# Designing a minibinder against DNA recombination-mediator protein A

The target was DNA recombination-mediator protein A from Rhodovirinae.

Target sequence: MTKELTYAGIGARRTPIQYRTSMEKAASSLAKMGFILHSGAAQGADESFELGCNSVQGRKRIFLPFKGFRRHQSEYCNPSKEARIIASTFHPNWENVGNTGRNFHARNVYQVLGFDMRTPVCFVLCWTPNGKHVGGTGQALRMADHYEIPILNFAIHSQEEISERILEIYERNTE

Starting binder: MSKDFARSGNPLYRMMMDDLENGPSRTENAIARRRAAMTPEERAHDDRDDRLYRRDADGDDDQ

Here is the predicted structure of the unmutated complex.
């Protein structure tokens, strides 16, 4: 059975414009290659990936922390109890996270591991400050590390390196 | 043949690099247009949800 081509397009809310531009362009290119975008409709990185994907009518799955988040129409909302349990293992202070915060982190599980939580994306493409696992995106990146999912970060990888790695991943999953 | 030459000869690699270097960008215009098309109530909803993310997901780094 051929593995579905997916990637998580995520990153900091405050992703600088130059990298948001790169995210839009990369998302368009990845959609043309047949990759399905996983993202979360947040301001900044998420929004930029989705714009690029939409520009070529690419396929996407947008995972929301609750119905109507940022007026997004996705039906992937209200993360499950299982998603919250998985999310808790990658948050250093889960006991003090409120219900809304737990939903944000739970929906990150779907971004990285798929809606069934058993189909990891082929890679994560992101931007975070100094390439570090920080902010709301940090929890998703720790999860990706645990499952040995490649993380490509515009903060520390060149466009050439990212394109080379994507090609390698593509070839492994289509041969 | 060098690794760089083999990659530059691949049509998918060339497409990705061309898109990244020369592709159109609509990010700022699209965000501005989306916001301009909203009513004040719709903007408030959008802003509230962004504040929730900032407070409840991003704020986890505050110790």
């Amino acid at each position: 059975m051929t593995k579905e081509l997916t990637y998580a397009g995520i990153g900091a809310r405050r992703t600088p414009i130059q990298y948001r531009t790169s995210m839009e362009k990369a998302a368009s290119s990845l959609a043309k290659m047949g990759f399905i975008l996983h993202s979360g409709a947040a301001q900044g990185a998420d929004e930029s990936f989705e714009l690029g994907c939409n520009s070529v009518q690419g396929r996407k799955r947008i995972f929301l922390p609750f119905k109507g988040f940022r007026r997004h129409q996705s039906e992937y909302c209200n993360p499950s109890k299982e998603a919250r349990i998985i999310a808790s293992t990658f948050h250093p202070n889960w006991e003090n996270v409120g219900n809304t915060g737990r939903n944000f982190h739970a929906r990150n599980v779907y971004q990285v591991l798929g809606f069934d939580m058993r189909t990891p994306v082929c890679f994560v493409l992101c931007w975070t400050p100094n390439g570090k696992h920080v902010g709301g995106t940090g929890q998703a990146l720790r999860m990706a590390d645990h499952y040995e999912i490649p993380i490509l970060n515009f903060a520390i990888h060149s466009q050439e390196e990212i394109s080379e790695r994507i090609l390698e991943i593509y070839e492994r999953n289509t041969e | 043949m060098s690794k760089d030459f083999a990659r530059s000869g691949n049509p998918l690699y060339r497409m990705m690099m061309d898109d990244l270097e020369n592709g159109p960008s609509r990010t700022e215009n699209a965000i501005a247009r989306r916001r301009a098309a909203m009513t004040p109530e719709e903007r408030a909803h959008d802003d509230r949800d962004d504040r929730l993310y900032r407070r409840d997901a991003d704020g986890d780094d505050d110790q």

All structures and effects described here come from a prediction model and may not reflect real binding.

## 1. Mutant R7M, M16A

The predicted change in binding for R7M with M16A was a large decrease. Arg7, in the binder's first helix, had formed a salt bridge with the target's Glu164, whereas methionine found no lasting partner. Met16, in the second helix, had rested against the target's Met33, Ser163, Ile166 and Leu167, whereas alanine only grazed Gln159. The binder also repositioned. Losing either the charge pair or the hydrophobic bulk could explain the decline, and the starting binder remained the working design.

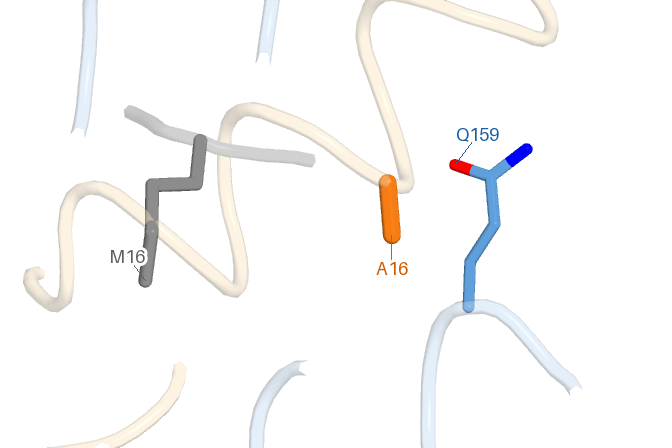
M16A near target Gln159, with the old binder overlaid on the new pose and the old side chain gray, the new one orange and target residues blue. The close-ups each come from a single predicted structure, whose polar contacts are dashed; only those that persist from model to model count as bonds in the text.

## 2. Mutant E42Q, D56Y

In terms of binding the target, E42Q with D56Y was predicted to make the binder superior to the working design. Both swaps lay in the fourth helix. Gln42 still touched the target's Arg71 but gave up the salt bridge. Asp56 had only met the target's Thr100, whereas Tyr56 lay against Phe104, His105 and Gly136 and hydrogen-bonded to Asn108 and the Gly136 backbone. A ring with a polar tip plausibly suited this partly aromatic site, although the binder also shifted and neither swap was tested alone. Both were carried forward.

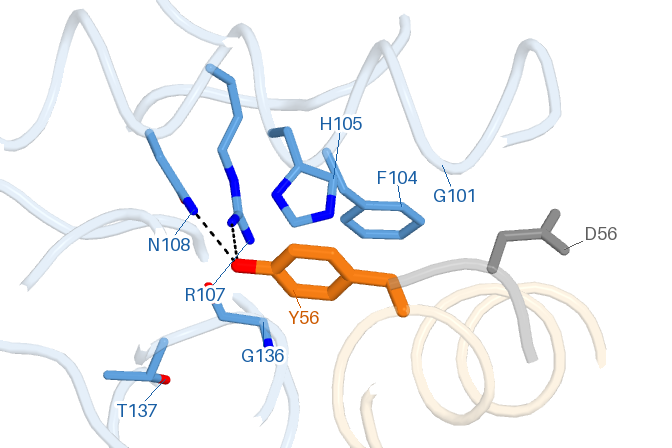
D56Y among target Phe104, His105, Asn108 and Gly136.

## 3. Mutant P24D

With P24D in place, predicted binding fell. Pro24, in the loop between the binder's second and third helices, had leaned on the target's Thr21. Aspartate only brushed Ile17 and Thr21, and binder Thr27 lost its hydrogen bond to that threonine. Proline restricts the backbone, so it may have held the loop in a useful shape. The swap was discarded.

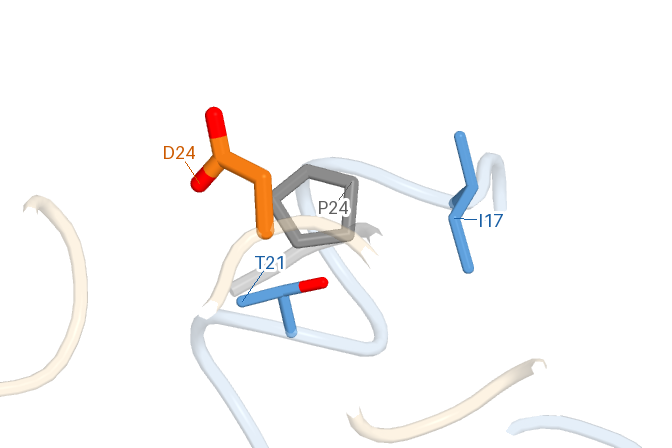
P24D beside target Ile17 and Thr21.

## 4. Mutant R7K

R7K brought essentially no change in predicted binding. In the working design, Arg7 now lay against the target's Glu160 without a salt bridge, and lysine hardly reached that residue. Either the contact mattered little or the retained positive charge was sufficient. Arg7 stayed.

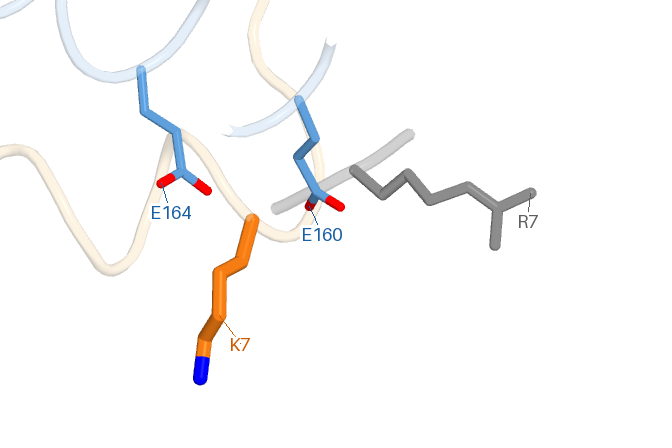
R7K near target Glu160 and Glu164, with the old binder overlaid on the new pose.

## 5. Mutant K3G

K3G left the binder on par with the working design in modelled binding. Lys3, in the binder's N-terminal loop, had touched the target's Glu164, and glycine all but lost that contact. The side chain therefore seemed dispensable, but removing it offered no advantage and the swap was not kept.

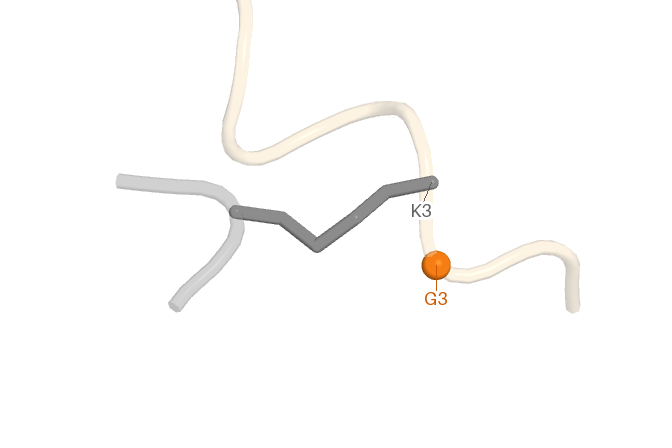
K3G, with the old binder overlaid on the new pose and no target residue close enough to draw.

## 6. Mutant D49L, D62S

With D49L and D62S in place, predicted binding fell steeply. Asp49, in the fourth helix, had nestled against the target's Phe66, Phe69 and Arg70 and hydrogen-bonded to the Arg70 backbone. Leucine, with no polar side-chain atoms, lost that bond and the Phe69 contact. In the binder's tail, Ser62 gave up the hydrogen bond to target His91 and the contact with Pro92. This mutant could not separate the two losses, and both swaps were dropped.

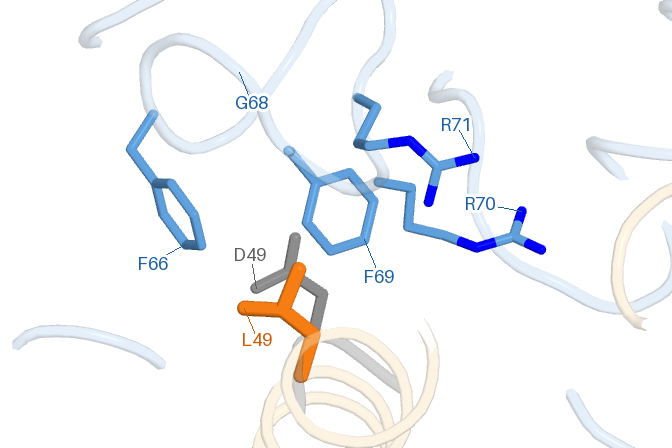
D49L beside target Phe66, Phe69 and Arg70.

## 7. Mutant K3I

The computed effect of K3I on binding was negligible. The binder's third residue exchanged its contact with the target's Glu164 for one with Leu167, a natural partner for isoleucine, while binder Arg7 left Glu160. Like glycine before it, isoleucine suggested a permissive position. The working design was unchanged.

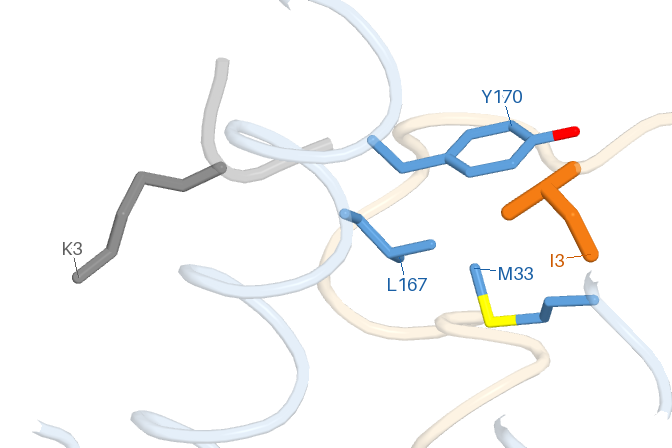
K3I near target Met33, Leu167 and Tyr170, with the old binder overlaid on the new pose.

## 8. Mutant Q63R

For binding the target, Q63R was predicted to be about as good as the working design. The binder's last residue had hydrogen-bonded through its backbone to the target's Asn93, whereas arginine only skimmed Pro92 and Asn93. Chain ends are often mobile, which may explain why the lost bond cost so little. Gln63 was retained.

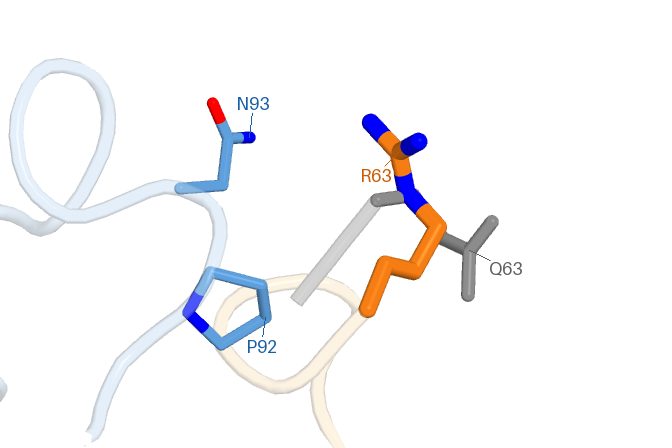
Q63R next to target Pro92 and Asn93.

## 9. Mutant L20Y, R54W

With L20Y and R54W in place, modelled binding dropped. Leu20, in the second helix, had rested on the target's Lys25, while the bulkier tyrosine made only glancing contact with Gln18, Ser22 and Gln159. In the fourth helix, Trp54 removed a positive charge from beside the target's Arg13 and hydrogen-bonded to Gln43, but neighboring binder Tyr53 lost its own Gln43 contact. Either large ring may have fitted poorly, and neither was kept.

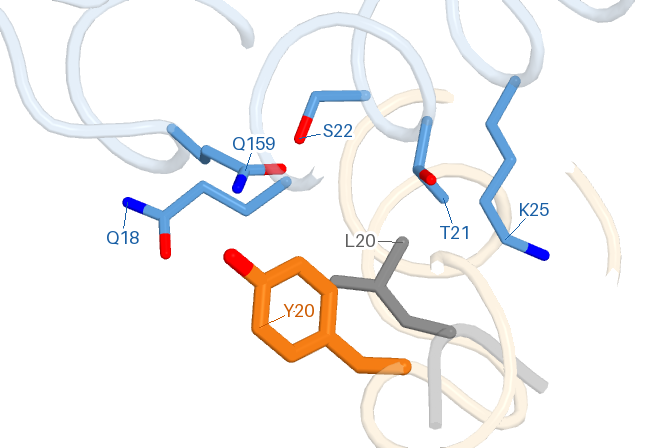
L20Y near target Gln18, Ser22, Lys25 and Gln159.

## 10. Mutant D61N

The predicted change in binding for D61N was close to none. Asp61, in the binder's tail, had touched the target's Val97, whereas asparagine lay loosely near Gly135. Binder Asp62 also let go of target His91 and Pro92, and Tyr56 lost its backbone-to-backbone bond with Gly136. These contacts apparently contributed little. The swap was not adopted.

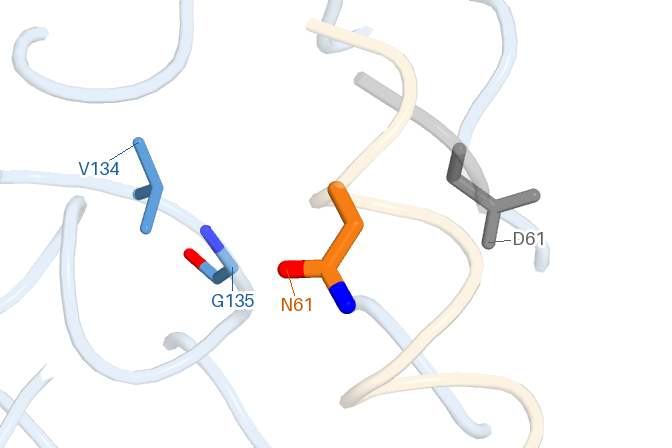
D61N near target Val134 and Gly135, with the old binder overlaid on the new pose.

## 11. Mutant K3M, L12A

K3M with L12A was expected to bind the target about as well as the working design. Met3 kept the contact with the target's Glu164. Leu12, in the second helix, had covered the target's Met33, Ser163, Ile166 and Leu167, while alanine scarcely reached Leu167. New contacts may have compensated, including a hydrogen bond from binder Asn10 to target Glu171 and contact between binder Tyr13 and target Glu164. Neither swap was carried forward.

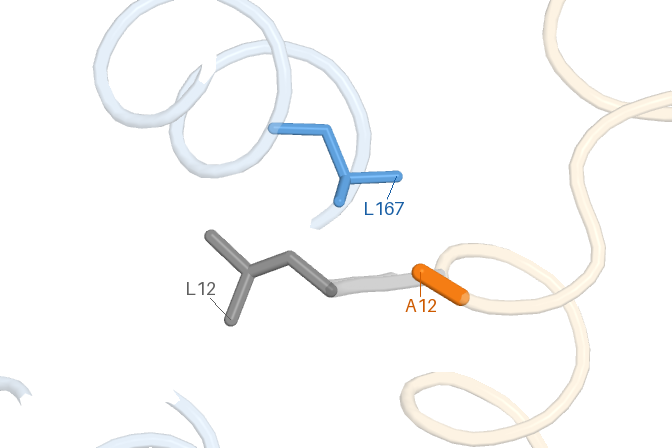
L12A beside target Leu167, with the old binder overlaid on the new pose.

## 12. Mutant L20M, Y53D

With L20M and Y53D in place, predicted binding fell sharply. Met20 touched the target's Gln159 and made a backbone hydrogen bond to Lys25. Tyr53, in the fourth helix, had spanned the target's Arg13, Ala42, Gln43, Phe69 and Phe104. Aspartate reached only the phenylalanines, placing a charge against nonpolar rings, and the binder moved on the target. Losing the tyrosine seemed the likelier cause, though it was not isolated. The mutant was set aside.

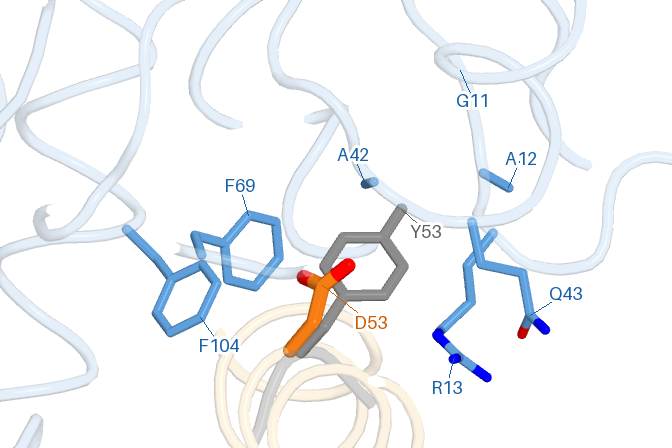
Y53D among target Arg13, Ala42, Gln43, Phe69 and Phe104.

## 13. Mutant A6R, Y56Q

A6R with Y56Q produced no appreciable change in computed binding. Binder position 6, in the first helix, had no stable partner before or after. Gln56 lost the tyrosine's hydrogen bonds and only brushed the target's Gly101, Phe104, His105 and Gly136, while the binder settled differently. The contacts did not explain this tolerance, which cautioned against crediting the gain in mutant 2 to the tyrosine ring alone. The working design kept Ala6 and Tyr56.

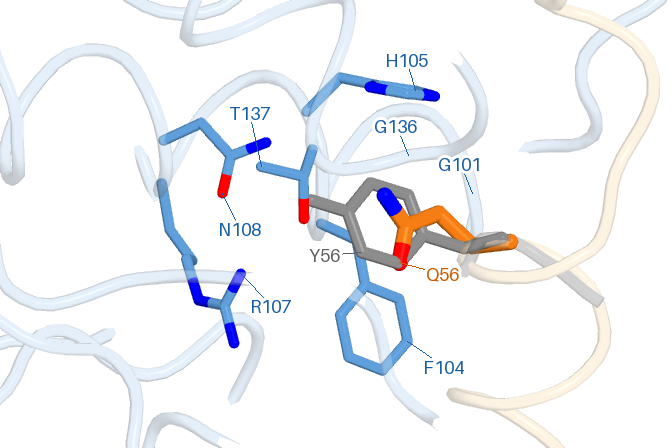
Y56Q near target Phe104, His105, Asn108 and Gly136.

## 14. Mutant D49W, D61L

In modelled binding, D49W with D61L made the binder far inferior to the working design. Trp49 still lay against the target's Phe66, Phe69 and Arg70 but lacked the hydrogen bond to the Arg70 backbone. Nearby, binder Leu52 and Tyr53 lost contact with Phe66 and Phe69, respectively, suggesting crowding. In the tail, Leu61 touched target Gly101 instead of Val97. Suspicion again fell on position 49, although the second swap could have contributed. Both were discarded.

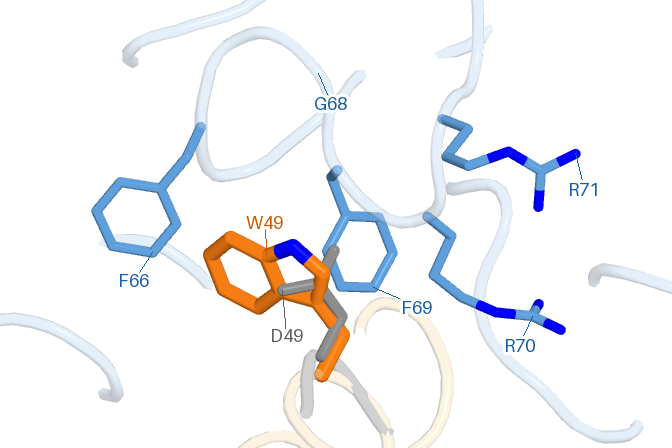
D49W beside target Phe66, Phe69 and Arg70.

## 15. Mutant D49L

With D49L alone in place, predicted binding dropped steeply. Leucine again touched the target's Phe66 and Arg70 but lost Phe69 and the bond to the Arg70 backbone. This swap was thus enough to cause a decline like that of mutant 6. Since leucine and tryptophan both lacked that bond, the site probably needed a compact hydrogen-bond acceptor more than added hydrophobic surface. Asp49 stayed.

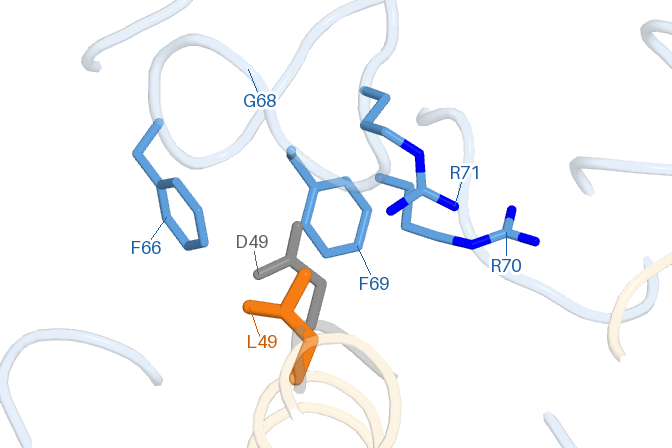
The single swap D49L near target Phe66, Phe69 and Arg70.

## 16. Mutant M1F, F5S

The predicted effect of M1F with F5S on binding was minimal. Binder Met1 had no persistent contact, whereas Phe1 reached the target's hydrophobic Met33, Leu167 and Tyr170. Position 5, in the first helix, had no regular partner as either phenylalanine or serine. Holding a flexible terminus in place may have cost as much as the new contacts supplied. Neither swap was kept.

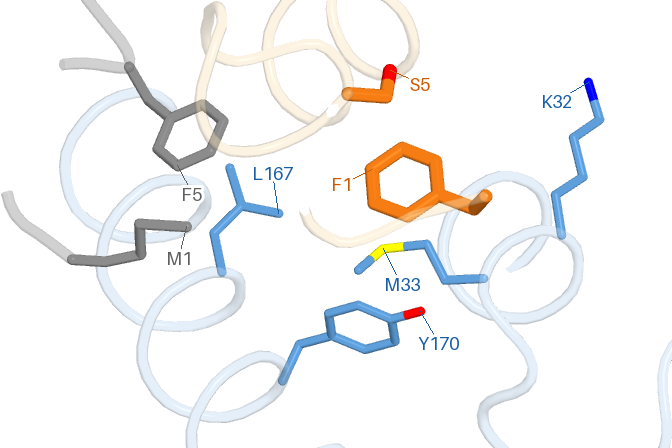
M1F and F5S with target Lys32, Met33, Leu167 and Tyr170, and the old binder overlaid on the new pose.

## 17. Mutant D62Q

D62Q put the binder level with the working design in predicted binding. Glutamine lost the hydrogen bond to the target's His91 and the contact with Pro92, and binder Asp61 left target Val97. As in mutants 8 and 10, the tail's contacts appeared expendable. The working design was unchanged.

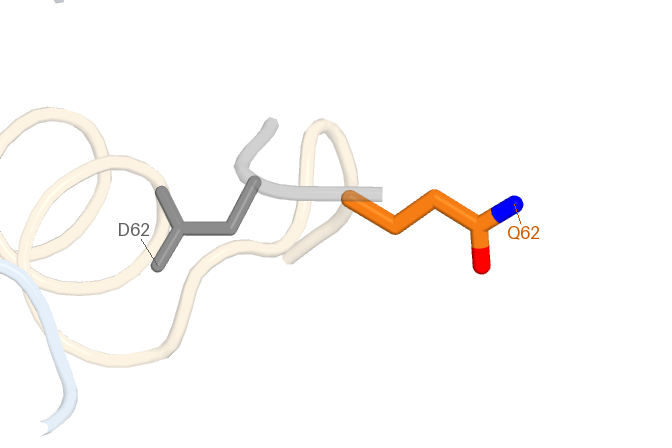
D62Q, with the old binder overlaid on the new pose and no target residue near enough to draw.

## 18. Mutant M16Y, D58A

With M16Y and D58A in place, computed binding declined. Met16 had touched the target's Ala26 and Gln159 in the working design, and tyrosine lay against Ala26, Ser29, Ser163 and Ile166. In the fourth helix, Ala58 gave up the salt bridge to the target's Arg13 and found no replacement. The lost charge pair may have outweighed the broader contact, or the rigid ring may have fitted less well than methionine. Both swaps were dropped.

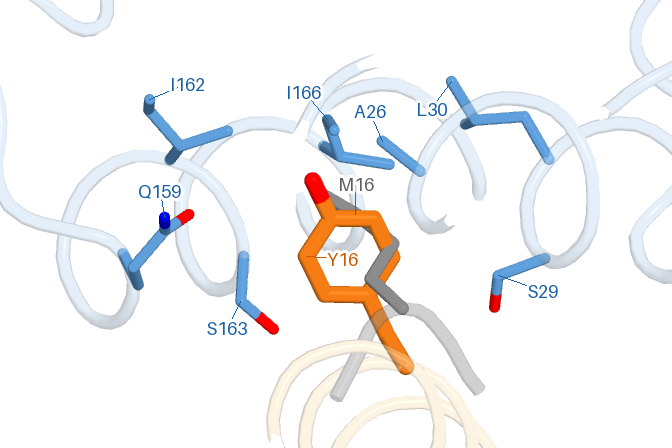
M16Y among target Ala26, Ser29, Ser163 and Ile166, with the old binder overlaid on the new pose.

## 19. Mutant R26M

The predicted change in binding for R26M was an increase. Arg26, in the loop before the binder's third helix, had held its positive charge near the target's Lys25. Methionine removed that pairing, and its backbone hydrogen-bonded to target Glu24, as the arginine's had in the starting binder. Relief of repulsion was a plausible cause, although contacts also rearranged farther away, with binder Asn10 regaining target Glu171 and Leu12 regaining Tyr170. The swap was carried forward.

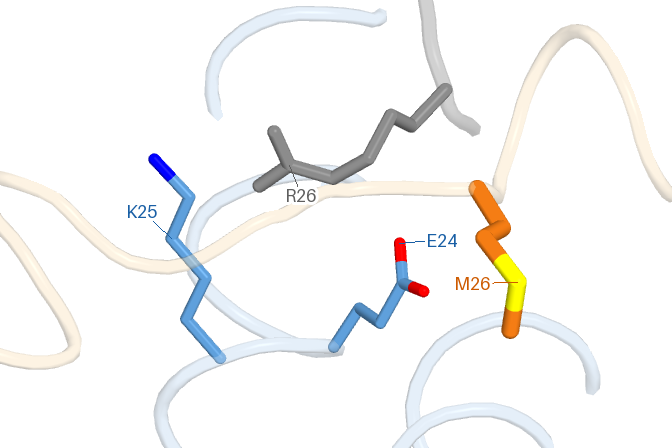
R26M beside target Glu24 and Lys25.

## The resulting design and its lessons

The best design overall carried R26M, E42Q and D56Y. It was predicted to bind better than the starting binder, with a confidently modelled interface.

Final binder: MSKDFARSGNPLYRMMMDDLENGPSMTENAIARRRAAMTPEQRAHDDRDDRLYRRYADGDDDQ

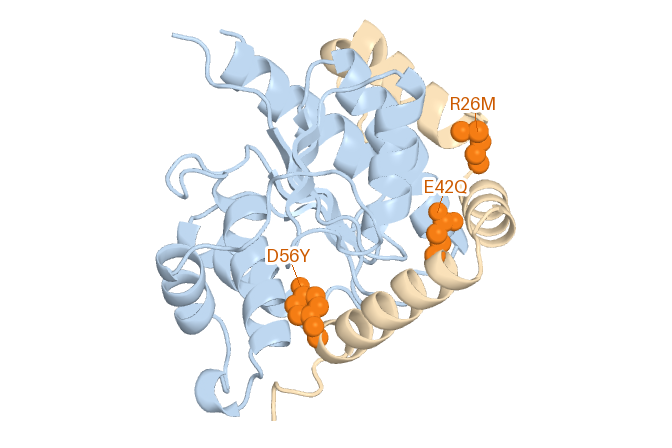
The whole final complex, with the target pale blue, the binder pale orange and the side chains that differ from the start as orange spheres.

The predictions most clearly favored aspartate at binder position 49, where it hydrogen-bonded to the target's Arg70 backbone beside Phe66 and Phe69. Paired swaps gave weaker support to an aromatic Tyr53 between the target's Arg13 and phenylalanines, and to an acidic Asp58 opposite Arg13. Tyr56 fitted beside the target's Phe104, His105 and Asn108, but a mutant with glutamine there fared about as well.

In the second helix, binder Leu12, Met15 and Met16 covered the target's hydrophobic surface around Met33, with Leu20 farther along. Mutants that changed Met16 or Leu20 all had poorer predicted binding, though each carried another swap, whereas alanine at position 12 was tolerated. In the following loop, the predictions favored proline at position 24 and uncharged methionine at position 26. Swaps near either terminus made little difference on their own.

The models therefore favored keeping Asp49 and the nonpolar and aromatic contacts of the second and fourth helices, while avoiding a hydrophobic side chain at position 49, aspartate at position 24 and probably at 53, and positive charge at position 26 beside the target's Lys25.